Interviewer: The target is a phage protein with this sequence: MSKAKAILKDLRNLDLYIASLIRRRDKIEASLLSSPKWSSDKVNGGIKRKQDDVYVELIATAKDIEKKTAEAIRKQRELQNLIDSLENTDSQTILSMVYIDKMTRWQVIDELNCSESTYFRLLRVATKELNNLTVNDSD

The starting minibinder is: SPSEEVVLSADEAARLVERLAIRDQADPAAVARMAERLARFVPPGEEREEFLRDRRNWIRSPEFEDLRRRLQ

The two are predicted to dock like this:
């Protein structure tokens, strides 16, 4: 897989990934708020220690999720900026429509008022131009 | 470790909320909670408060109601 195609695959999937991380963080917070923190105080020794371990793990997991969320957002911005750095504005436009806005092929064709063959040509050209940007970095 | 990972402007966060709202079927409560989670990645102070206020207003807007209708 070319570097450009890997970048575009990541960009297409990042919104879903970010949404999933936010939902997981929300579930952990709900667990922390709904858990009877006081119940661990009723039982000395092992059960109290077990509840403390659970809270510590939930908090650590929440922090890890927030870190991954920030990393995903940062990567999404980097990939969007890379598309915006293309000199050809037609290439910027079609990549943004397909991989950021997630428009279907028919929606893009309607918006651009072009043929299906023109759509595939524009997408192929845009992908090639993006790959040329990444090849210079990989030298 | 840093308590804040500021990685979004208010505008970037607003655009991200709008994209993610479609995936949550534009449920107002879910969208509001998402905005609150993303706010911690926006610079604290005036910019963060403006983002949150703007998203609360957006959720109550006719545009948001139209989005909800289209997603049903």
């Amino acid at each position: 897989m070319s570097k450009a195609k890997a970048i575009l695959k990541d960009l297409r999937n990042l919104d879903l990934y970010i949404a999933s991380l936010i939902r997981r963080r929300d579930k952990i917070e709900a667990s922390l708020l709904s858990s009877p923190k006081w119940s661990s105080d009723k039982v000395n020794g092992g059960i109290k220690r077990k509840q403390d371990d659970v809270y510590v793990e939930l908090i650590a997991t929440a922090k890890d999720i927030e870190k991954k969320t920030a990393e995903a957002i940062r990567k999404q911005r980097e990939l969007q900026n890379l598309i915006d750095s293309l000199e050809n504005t037609d290439s910027q436009t079609i990549l943004s429509m397909v991989y950021i806005d997630k428009m279907t092929r028919w929606q893009v064709i309607d918006e651009l008022n072009c043929s299906e063959s023109t759509y595939f040509r524009l997408l192929r050209v845009a992908t090639k131009e993006l790959n040329n940007l990444t090849v210079n970095d990989s030298d | 470790s840093p308590s804040e990972e500021v990685v979004l402007s208010a505008d970037e966060a607003a655009r991200l909320v709008e994209r993610l709202a479609i995936r949550d079927q534009a449920d107002p409560a879910a969208v509001a909670r998402m905005a609150e989670r993303l706010a911690r990645f926006v610079p604290p102070g005036e910019e963060r408060e403006e983002f949150l206020r703007d998203r609360r207003n957006w959720i109550r807007s006719p545009e948001f109601e139209d989005l909800r209708r289209r997603l049903q």

Designer: All structures and outcomes here are computed predictions; nothing is measured.

Interviewer: How does V7F change affinity for the target?

Designer: The prediction leaves it about unchanged, so the starting design remains the parent. The binder's loop residue Val7 lies against target Ala70, Ile73 and Arg74. Phenylalanine loses that packing but keeps the backbone hydrogen bond to target Arg77. Binder Val6 takes over against target Ala70 and Arg74, which may compensate.

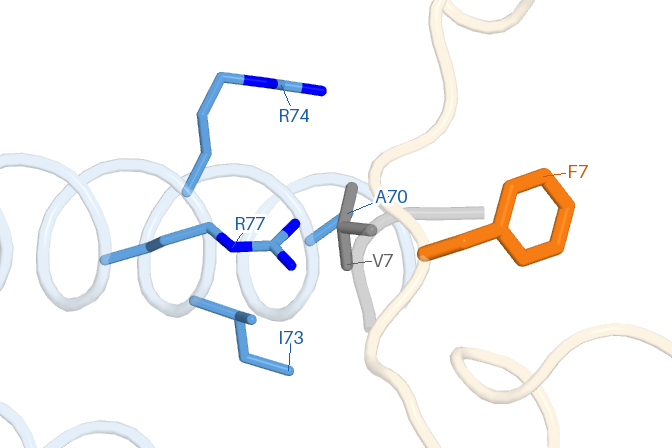
V7F, with the old side chain in gray, the new one in orange, and target Ala70, Ile73, Arg74 and Arg77 in blue. Each close-up shows one of several predicted models, with close polar atoms joined by dashes; the description keeps to bonds found in a majority of the models.

Interviewer: Consider E12A/R19F. Does it raise, lower or preserve binding?

Designer: It lowers predicted binding sharply, leaving no reliable pose. In the parent's first helix, Glu12 forms a salt bridge with target Arg77, while Arg19 pairs with target Asp15 and hydrogen-bonds to target Gln76. Neither replacement can make those bonds, though the cost cannot be divided between them.

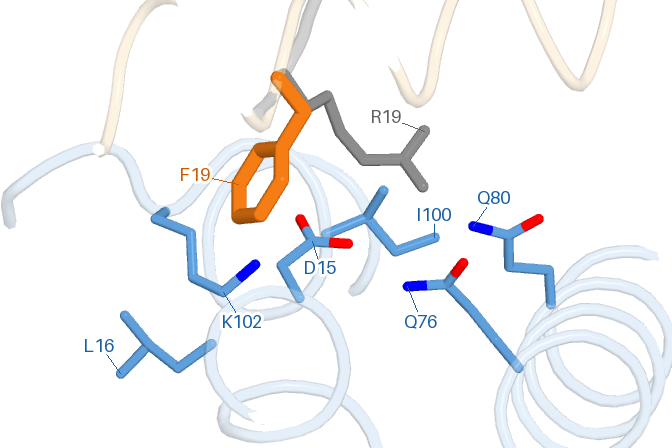
R19F overlaid on the parent's pose, near target Asp15, Gln76 and Lys102.

Interviewer: Quick check on M34L/F41H: gain, loss or wash?

Designer: A large predicted loss, with the binder's placement uncertain. On its second helix, Met34 only grazes target Ile22, whereas Phe41 covers target Thr69, Ala70 and Ile73. A smaller, more polar histidine probably suits that largely nonpolar patch poorly, but M34L may contribute.

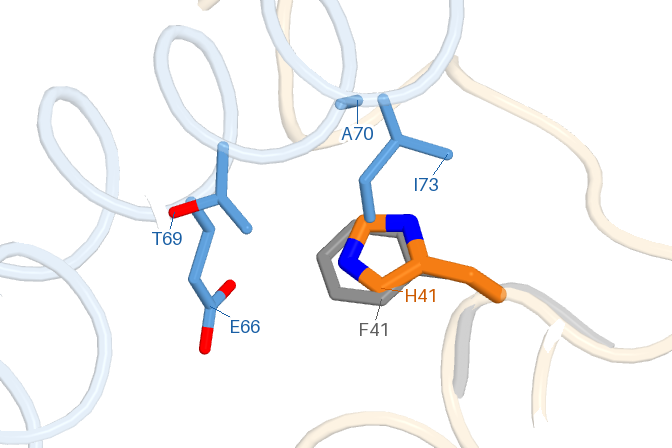
F41H overlaid on the parent's pose, with target Glu66, Thr69, Ala70 and Ile73.

Interviewer: R40H/F41S: keep or toss, binding-wise?

Designer: Toss; modelled binding is far worse, and no convincing complex forms. Binder Arg40 makes a salt bridge with target Glu66, which a shorter, mostly neutral histidine is unlikely to sustain. Serine also removes the neighbouring ring that rests on target Ile73. Either loss could matter.

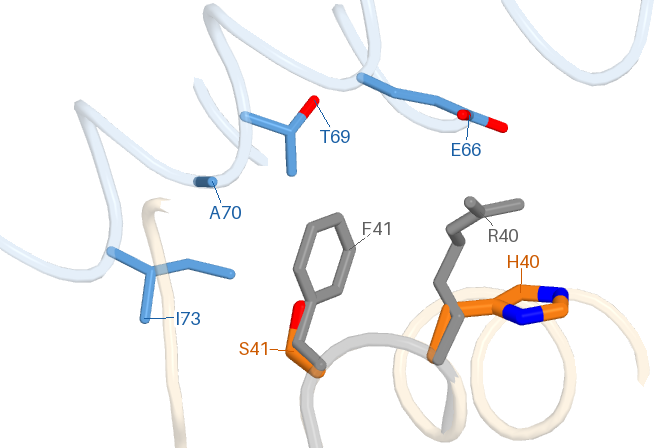
R40H/F41S superimposed on the parent's pose, beside target Glu66, Thr69, Ala70 and Ile73.

Interviewer: Does L16I/L20N leave affinity intact?

Designer: No, predicted affinity drops steeply, and the pose is unresolved. Both leucines sit on the binder's first helix, Leu16 against target Ile73 and Leu20 against target Asp15. Isoleucine branches closer to the backbone, and asparagine is polar. Both favor helices less than leucine does, so packing and helix stability may suffer together.

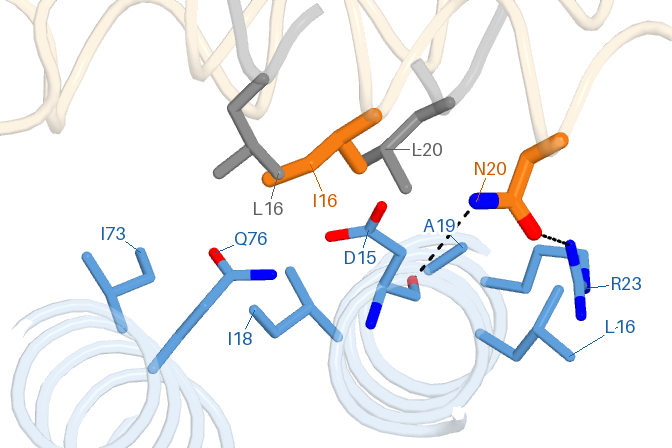
L16I/L20N among target Asp15, Ile18, Ala19 and Ile73.

Interviewer: How would you characterise the impact of L20F on the bound state?

Designer: It is predicted to be destabilised. Binder Phe20 retains leucine's contact with target Asp15 and also reaches target Ile18 and Ala19, so the contacts alone don't explain the decline. The rigid ring may fit less comfortably despite touching more.

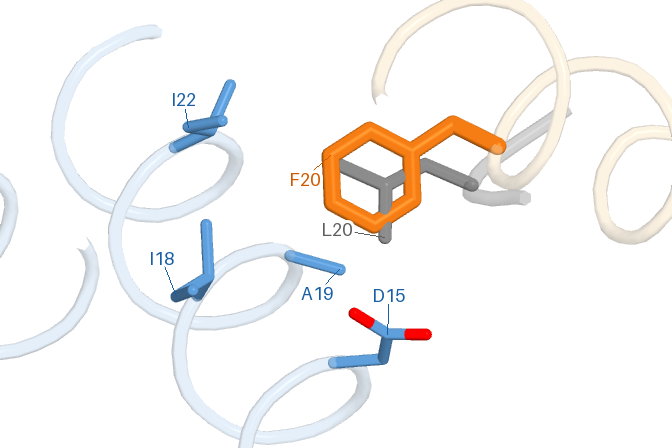
L20F beside target Asp15, Ile18, Ala19 and Ile22.

Interviewer: What does R19W do to affinity?

Designer: It is expected to lower it greatly, with no dependable pose. Tryptophan is bulky and uncharged, so it cannot replace the salt bridge from binder Arg19 to target Asp15, and it may miss the hydrogen bond to target Gln76. Since this edit stands alone, it suggests that arginine's charge and reach matter here.

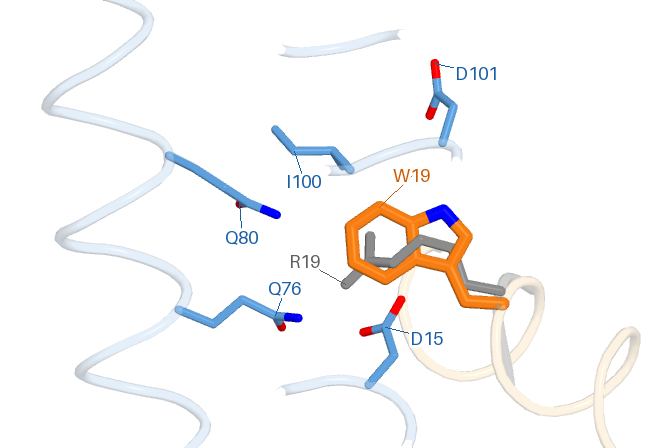
R19W overlaid on the parent's pose, near target Asp15, Gln76, Gln80 and Ile100.

Interviewer: Consider L20Y/R23I. Is binding raised, lowered or preserved?

Designer: Lowered, in the prediction. Binder Tyr20 keeps target Asp15, adds target Ile18 and hydrogen-bonds to target Gln76. Binder Arg23 touches target Leu16 near the like charge of target Lys102, while isoleucine spreads across target Asp15, Leu16 and Ala19. However, the pose shifts, and the binder's loop loses packing on target Ala70 and Ile73, which may outweigh the local gains.

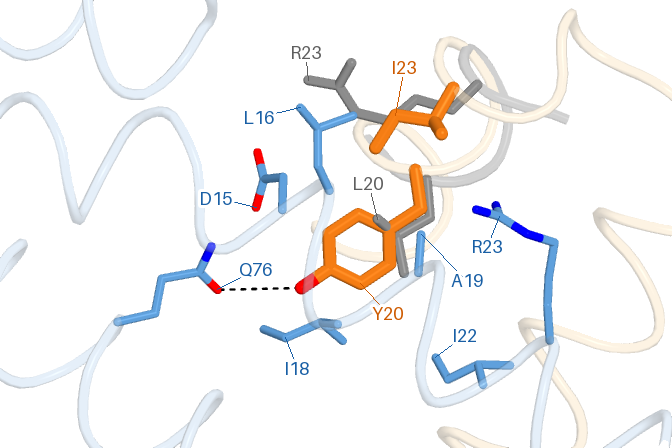
L20Y/R23I with target Asp15, Leu16, Ile18, Ala19 and Gln76.

Interviewer: R40V/F41E: gain, loss or wash?

Designer: A heavy computed loss, without a settled pose. Valine removes binder Arg40's salt bridge to target Glu66. Glutamate replaces the binder's Phe41 ring with a negative charge, facing a largely nonpolar patch near that same acidic residue. Both changes plausibly hurt.

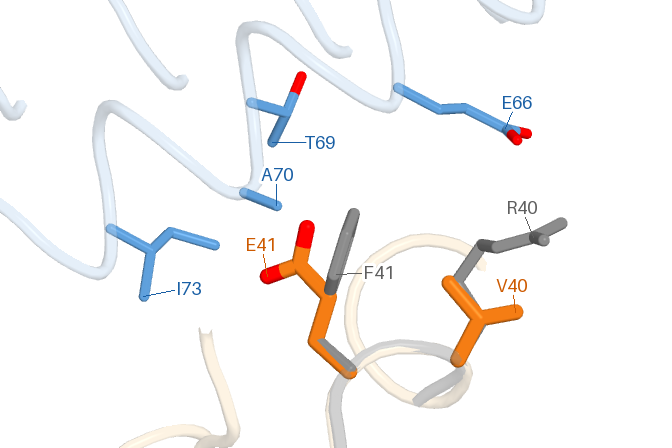
R40V/F41E laid onto the parent's pose, with target Glu66, Thr69, Ala70 and Ile73.

Interviewer: Would you keep or toss R37Q/F41Y?

Designer: Either; predicted binding is about the same, and the parent stays. Binder Arg37 has salt bridges to target Asp26 and Glu29, but lies near the target's positive Arg25. Glutamine gives up both attraction and repulsion, still touching target Ile22 and hydrogen-bonding to target Glu29. Binder Tyr41 holds target Thr69 and Ile73 while losing Ala70, which suggests that a six-membered aromatic ring preserves much of the fit.

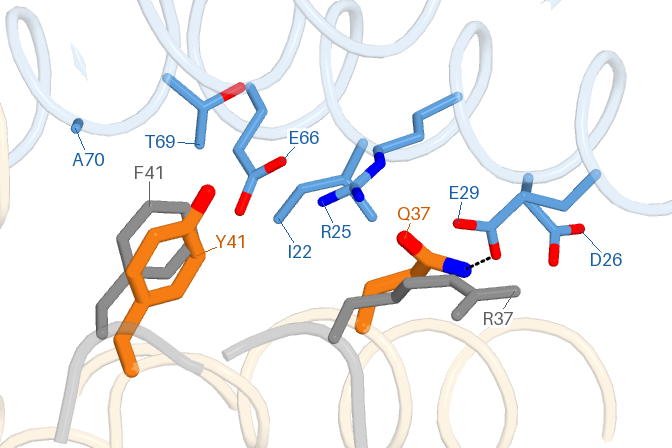
R37Q/F41Y with target Ile22, Arg25, Asp26, Glu29, Thr69 and Ala70.

Interviewer: Is affinity intact after S9W?

Designer: No, modelled affinity falls a long way, and no clear pose emerges. Ser9, in the binder's loop, only brushes target Arg77, so lost contacts don't account for this. Tryptophan might crowd the loop or disturb the start of the first helix.

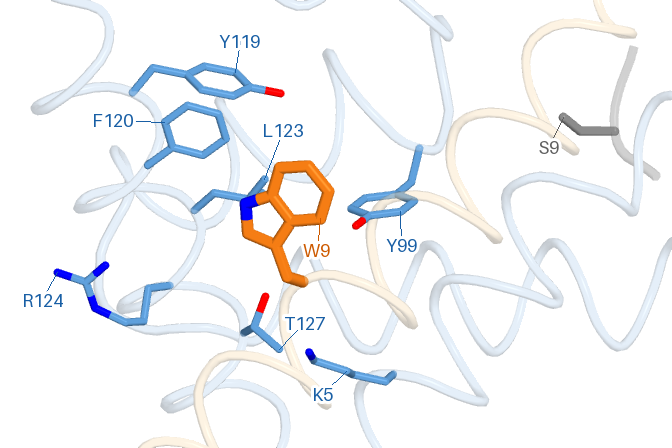
S9W overlaid on the parent's pose, with target Tyr99, Tyr119, Phe120 and Leu123.

Interviewer: How does L20R/R40H affect the bound state?

Designer: It is strongly destabilised in the prediction, with no trustworthy placement. A long, charged side chain replaces binder Leu20 against target Asp15, while the binder loses the Arg40 that pairs with target Glu66. This design cannot separate the two effects.

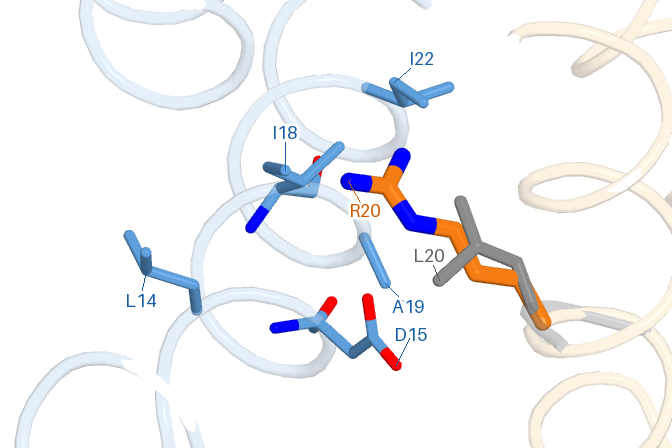
L20R superimposed on the parent's pose, near target Leu14, Asp15, Ile18 and Ala19.

Interviewer: How does L20R alone change affinity?

Designer: Predicted affinity plunges, again without a reliable pose, so this edit is damaging even without R40H. Target Asp15 might look like a partner for arginine, but target Ile18 and Ala19 lie close by. Binder position 20 probably occupies a nonpolar spot where burying a charge is costly.

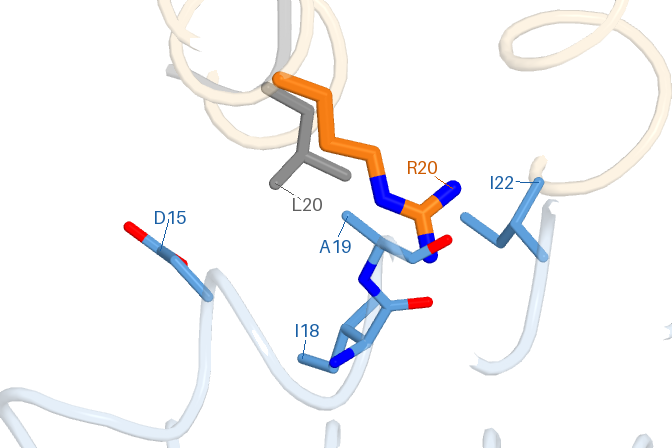
L20R laid onto the parent's pose, beside target Asp15, Ile18, Ala19 and Ile22.

Interviewer: Consider V6I/R37H. Does it raise, lower or preserve binding?

Designer: It raises predicted binding, and this design becomes the parent. Binder His37 trades arginine's salt bridges for packing along target Ile22, Arg25 and Asp26, with a hydrogen bond to the last. It probably eases repulsion from target Arg25. Meanwhile, binder Arg33 gains a salt bridge to target Asp26, and binder Phe41 reaches target Glu66. Neither valine nor isoleucine at binder position 6 makes a steady contact here, but the credit belongs to the pair.

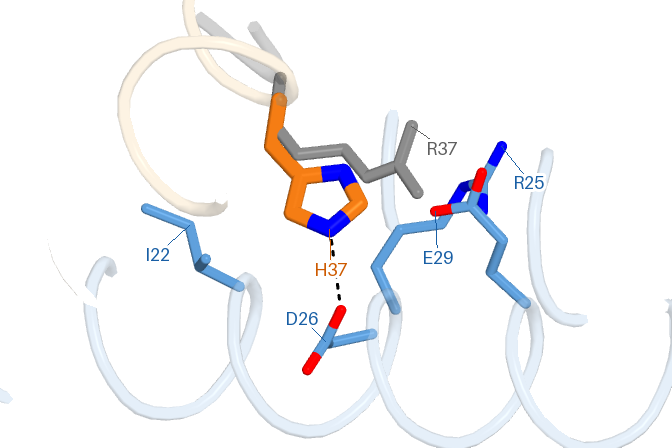
R37H beside target Ile22, Arg25, Asp26 and Glu29.

Interviewer: Quick check on E12R/L20Y: gain, loss or wash?

Designer: A large predicted loss against the new parent, with the pose in doubt. Reversing binder Glu12's charge replaces its salt bridge to target Arg77 with likely repulsion. Tyrosine also adds bulk where binder Leu20 meets target Asp15, so both edits are suspect.

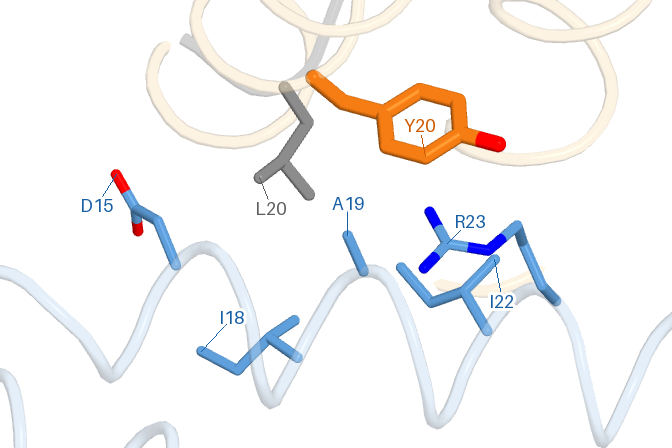
L20Y overlaid on the parent's pose, near target Asp15, Ile18, Ala19 and Ile22.

Interviewer: L16F: keep or toss?

Designer: Toss; computed binding worsens. Binder Leu16 rests on target Ile73, whereas phenylalanine contacts target Asp15 and Ile18 instead. Binder Arg19 also ends up near the like charge of target Lys102. Those costs seem to exceed the gains, which include a salt bridge from binder Arg40 to target Glu29.

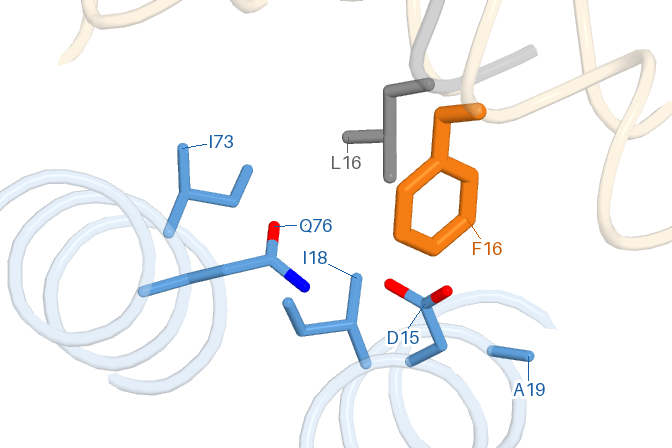
L16F among target Asp15, Ile18, Ala19, Ile73 and Gln76.

Interviewer: Does L20K leave affinity intact?

Designer: No, expected affinity drops severely, and the binder has no well-defined position. Like arginine, lysine puts a charge where binder Leu20 lies against target Asp15. That strengthens the inference that this spot needs nonpolar packing, despite its acidic neighbour.

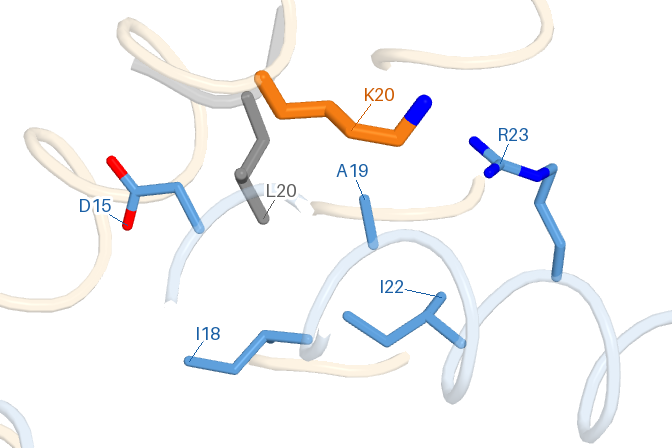
L20K with target Asp15, Ile18, Ala19, Ile22 and Arg23.

Interviewer: How would you describe the effect of L8M on the bound state?

Designer: The modelled complex is greatly destabilised, with no credible pose. Leu8 in the binder's loop sits against target Ile73. Methionine is also hydrophobic, so that contact hardly explains so large an effect. Perhaps branched leucine steadies the loop in a way that flexible methionine cannot.

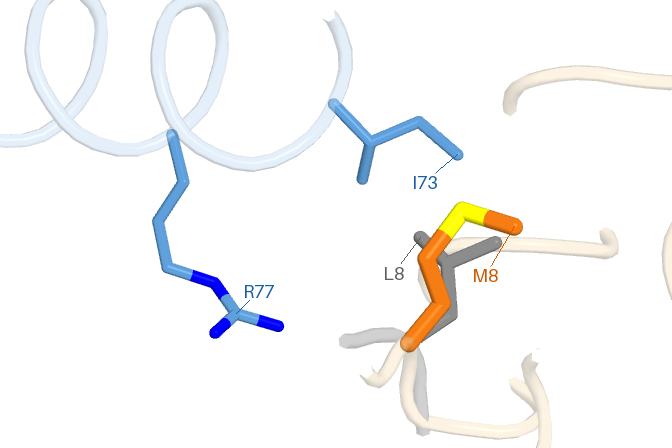
L8M superimposed on the parent's pose, beside target Ile73 and Arg77.

Interviewer: How does R23F change affinity?

Designer: It is predicted to raise it, and this design becomes the parent. Binder Arg23 packs only against target Leu16, while Phe23 covers target Asp15, Leu16 and Ala19 and makes a backbone hydrogen bond with the target's Arg23. The broad ring probably suits this partly nonpolar helix face. Elsewhere, binder Leu20 reaches target Ile18, and binder Ile6 settles onto target Ala70 and Arg74 as binder Val7 leaves target Ala70 and Ile73.

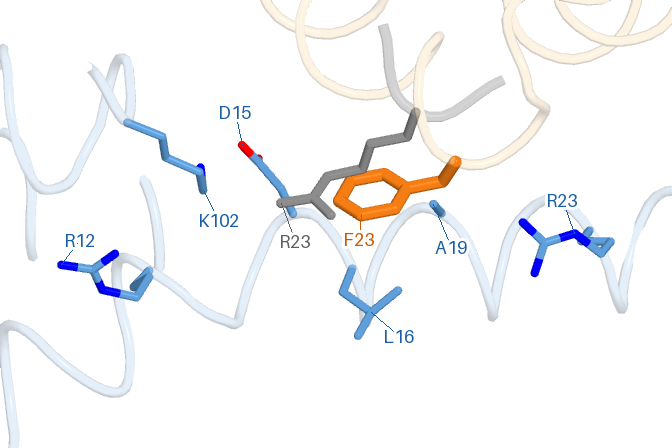
R23F with target Asp15, Leu16, Ala19, Arg23 and Lys102.

Interviewer: Which design is best overall?

Designer: The one carrying V6I/R23F/R37H, which is predicted to be far better than the start and has a confidently modelled interface. Its sequence is: SPSEEIVLSADEAARLVERLAIFDQADPAAVARMAEHLARFVPPGEEREEFLRDRRNWIRSPEFEDLRRRLQ

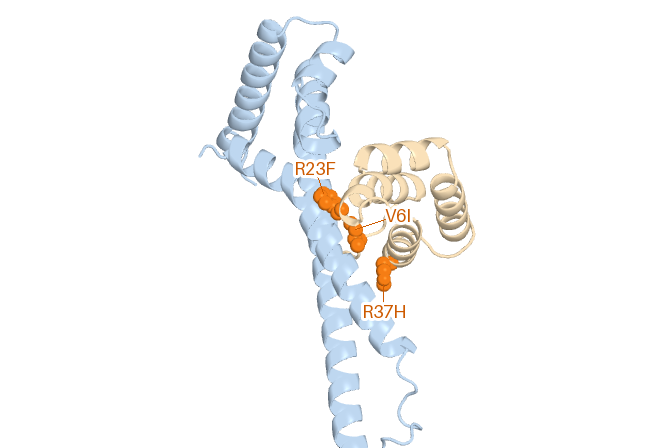
The whole final complex, with the target in pale blue, the binder in pale orange and the V6I/R23F/R37H side chains as orange spheres.

Interviewer: What does this target want from a binder?

Designer: The predictions favor well-fitted hydrophobic packing on two patches. Around target Ile73, the binder supplies Ile6, Leu8, Leu16 and Phe41, with tyrosine apparently tolerated at 41. Along the target helix from Asp15 to Ile22, it supplies Leu20, an aromatic Phe23, Met34 and Leu38.

Around these, they favor complementary charges: binder Glu12 with target Arg77, binder Arg19 with target Asp15, binder Asp24 with target Arg23, binder Arg33 with target Asp26, and binder Arg40 with target Glu66. Of these binder residues, only Arg19 is changed on its own. At binder position 37, a mostly neutral hydrogen-bonding histidine appears to suit the mixed charges opposite, though it arrives together with V6I.

On the binder, the predictions argue against positive charges or aromatic rings at 20, phenylalanine at 16, tryptophan at 9 or 19, and methionine at 8. Paired edits also caution against smaller polar or acidic residues at 41, and against giving up the charges at 12 and 40. Added bulk is favored only where it fits: phenylalanine touches more of the target at both 20 and 23, yet improves predicted binding only at 23.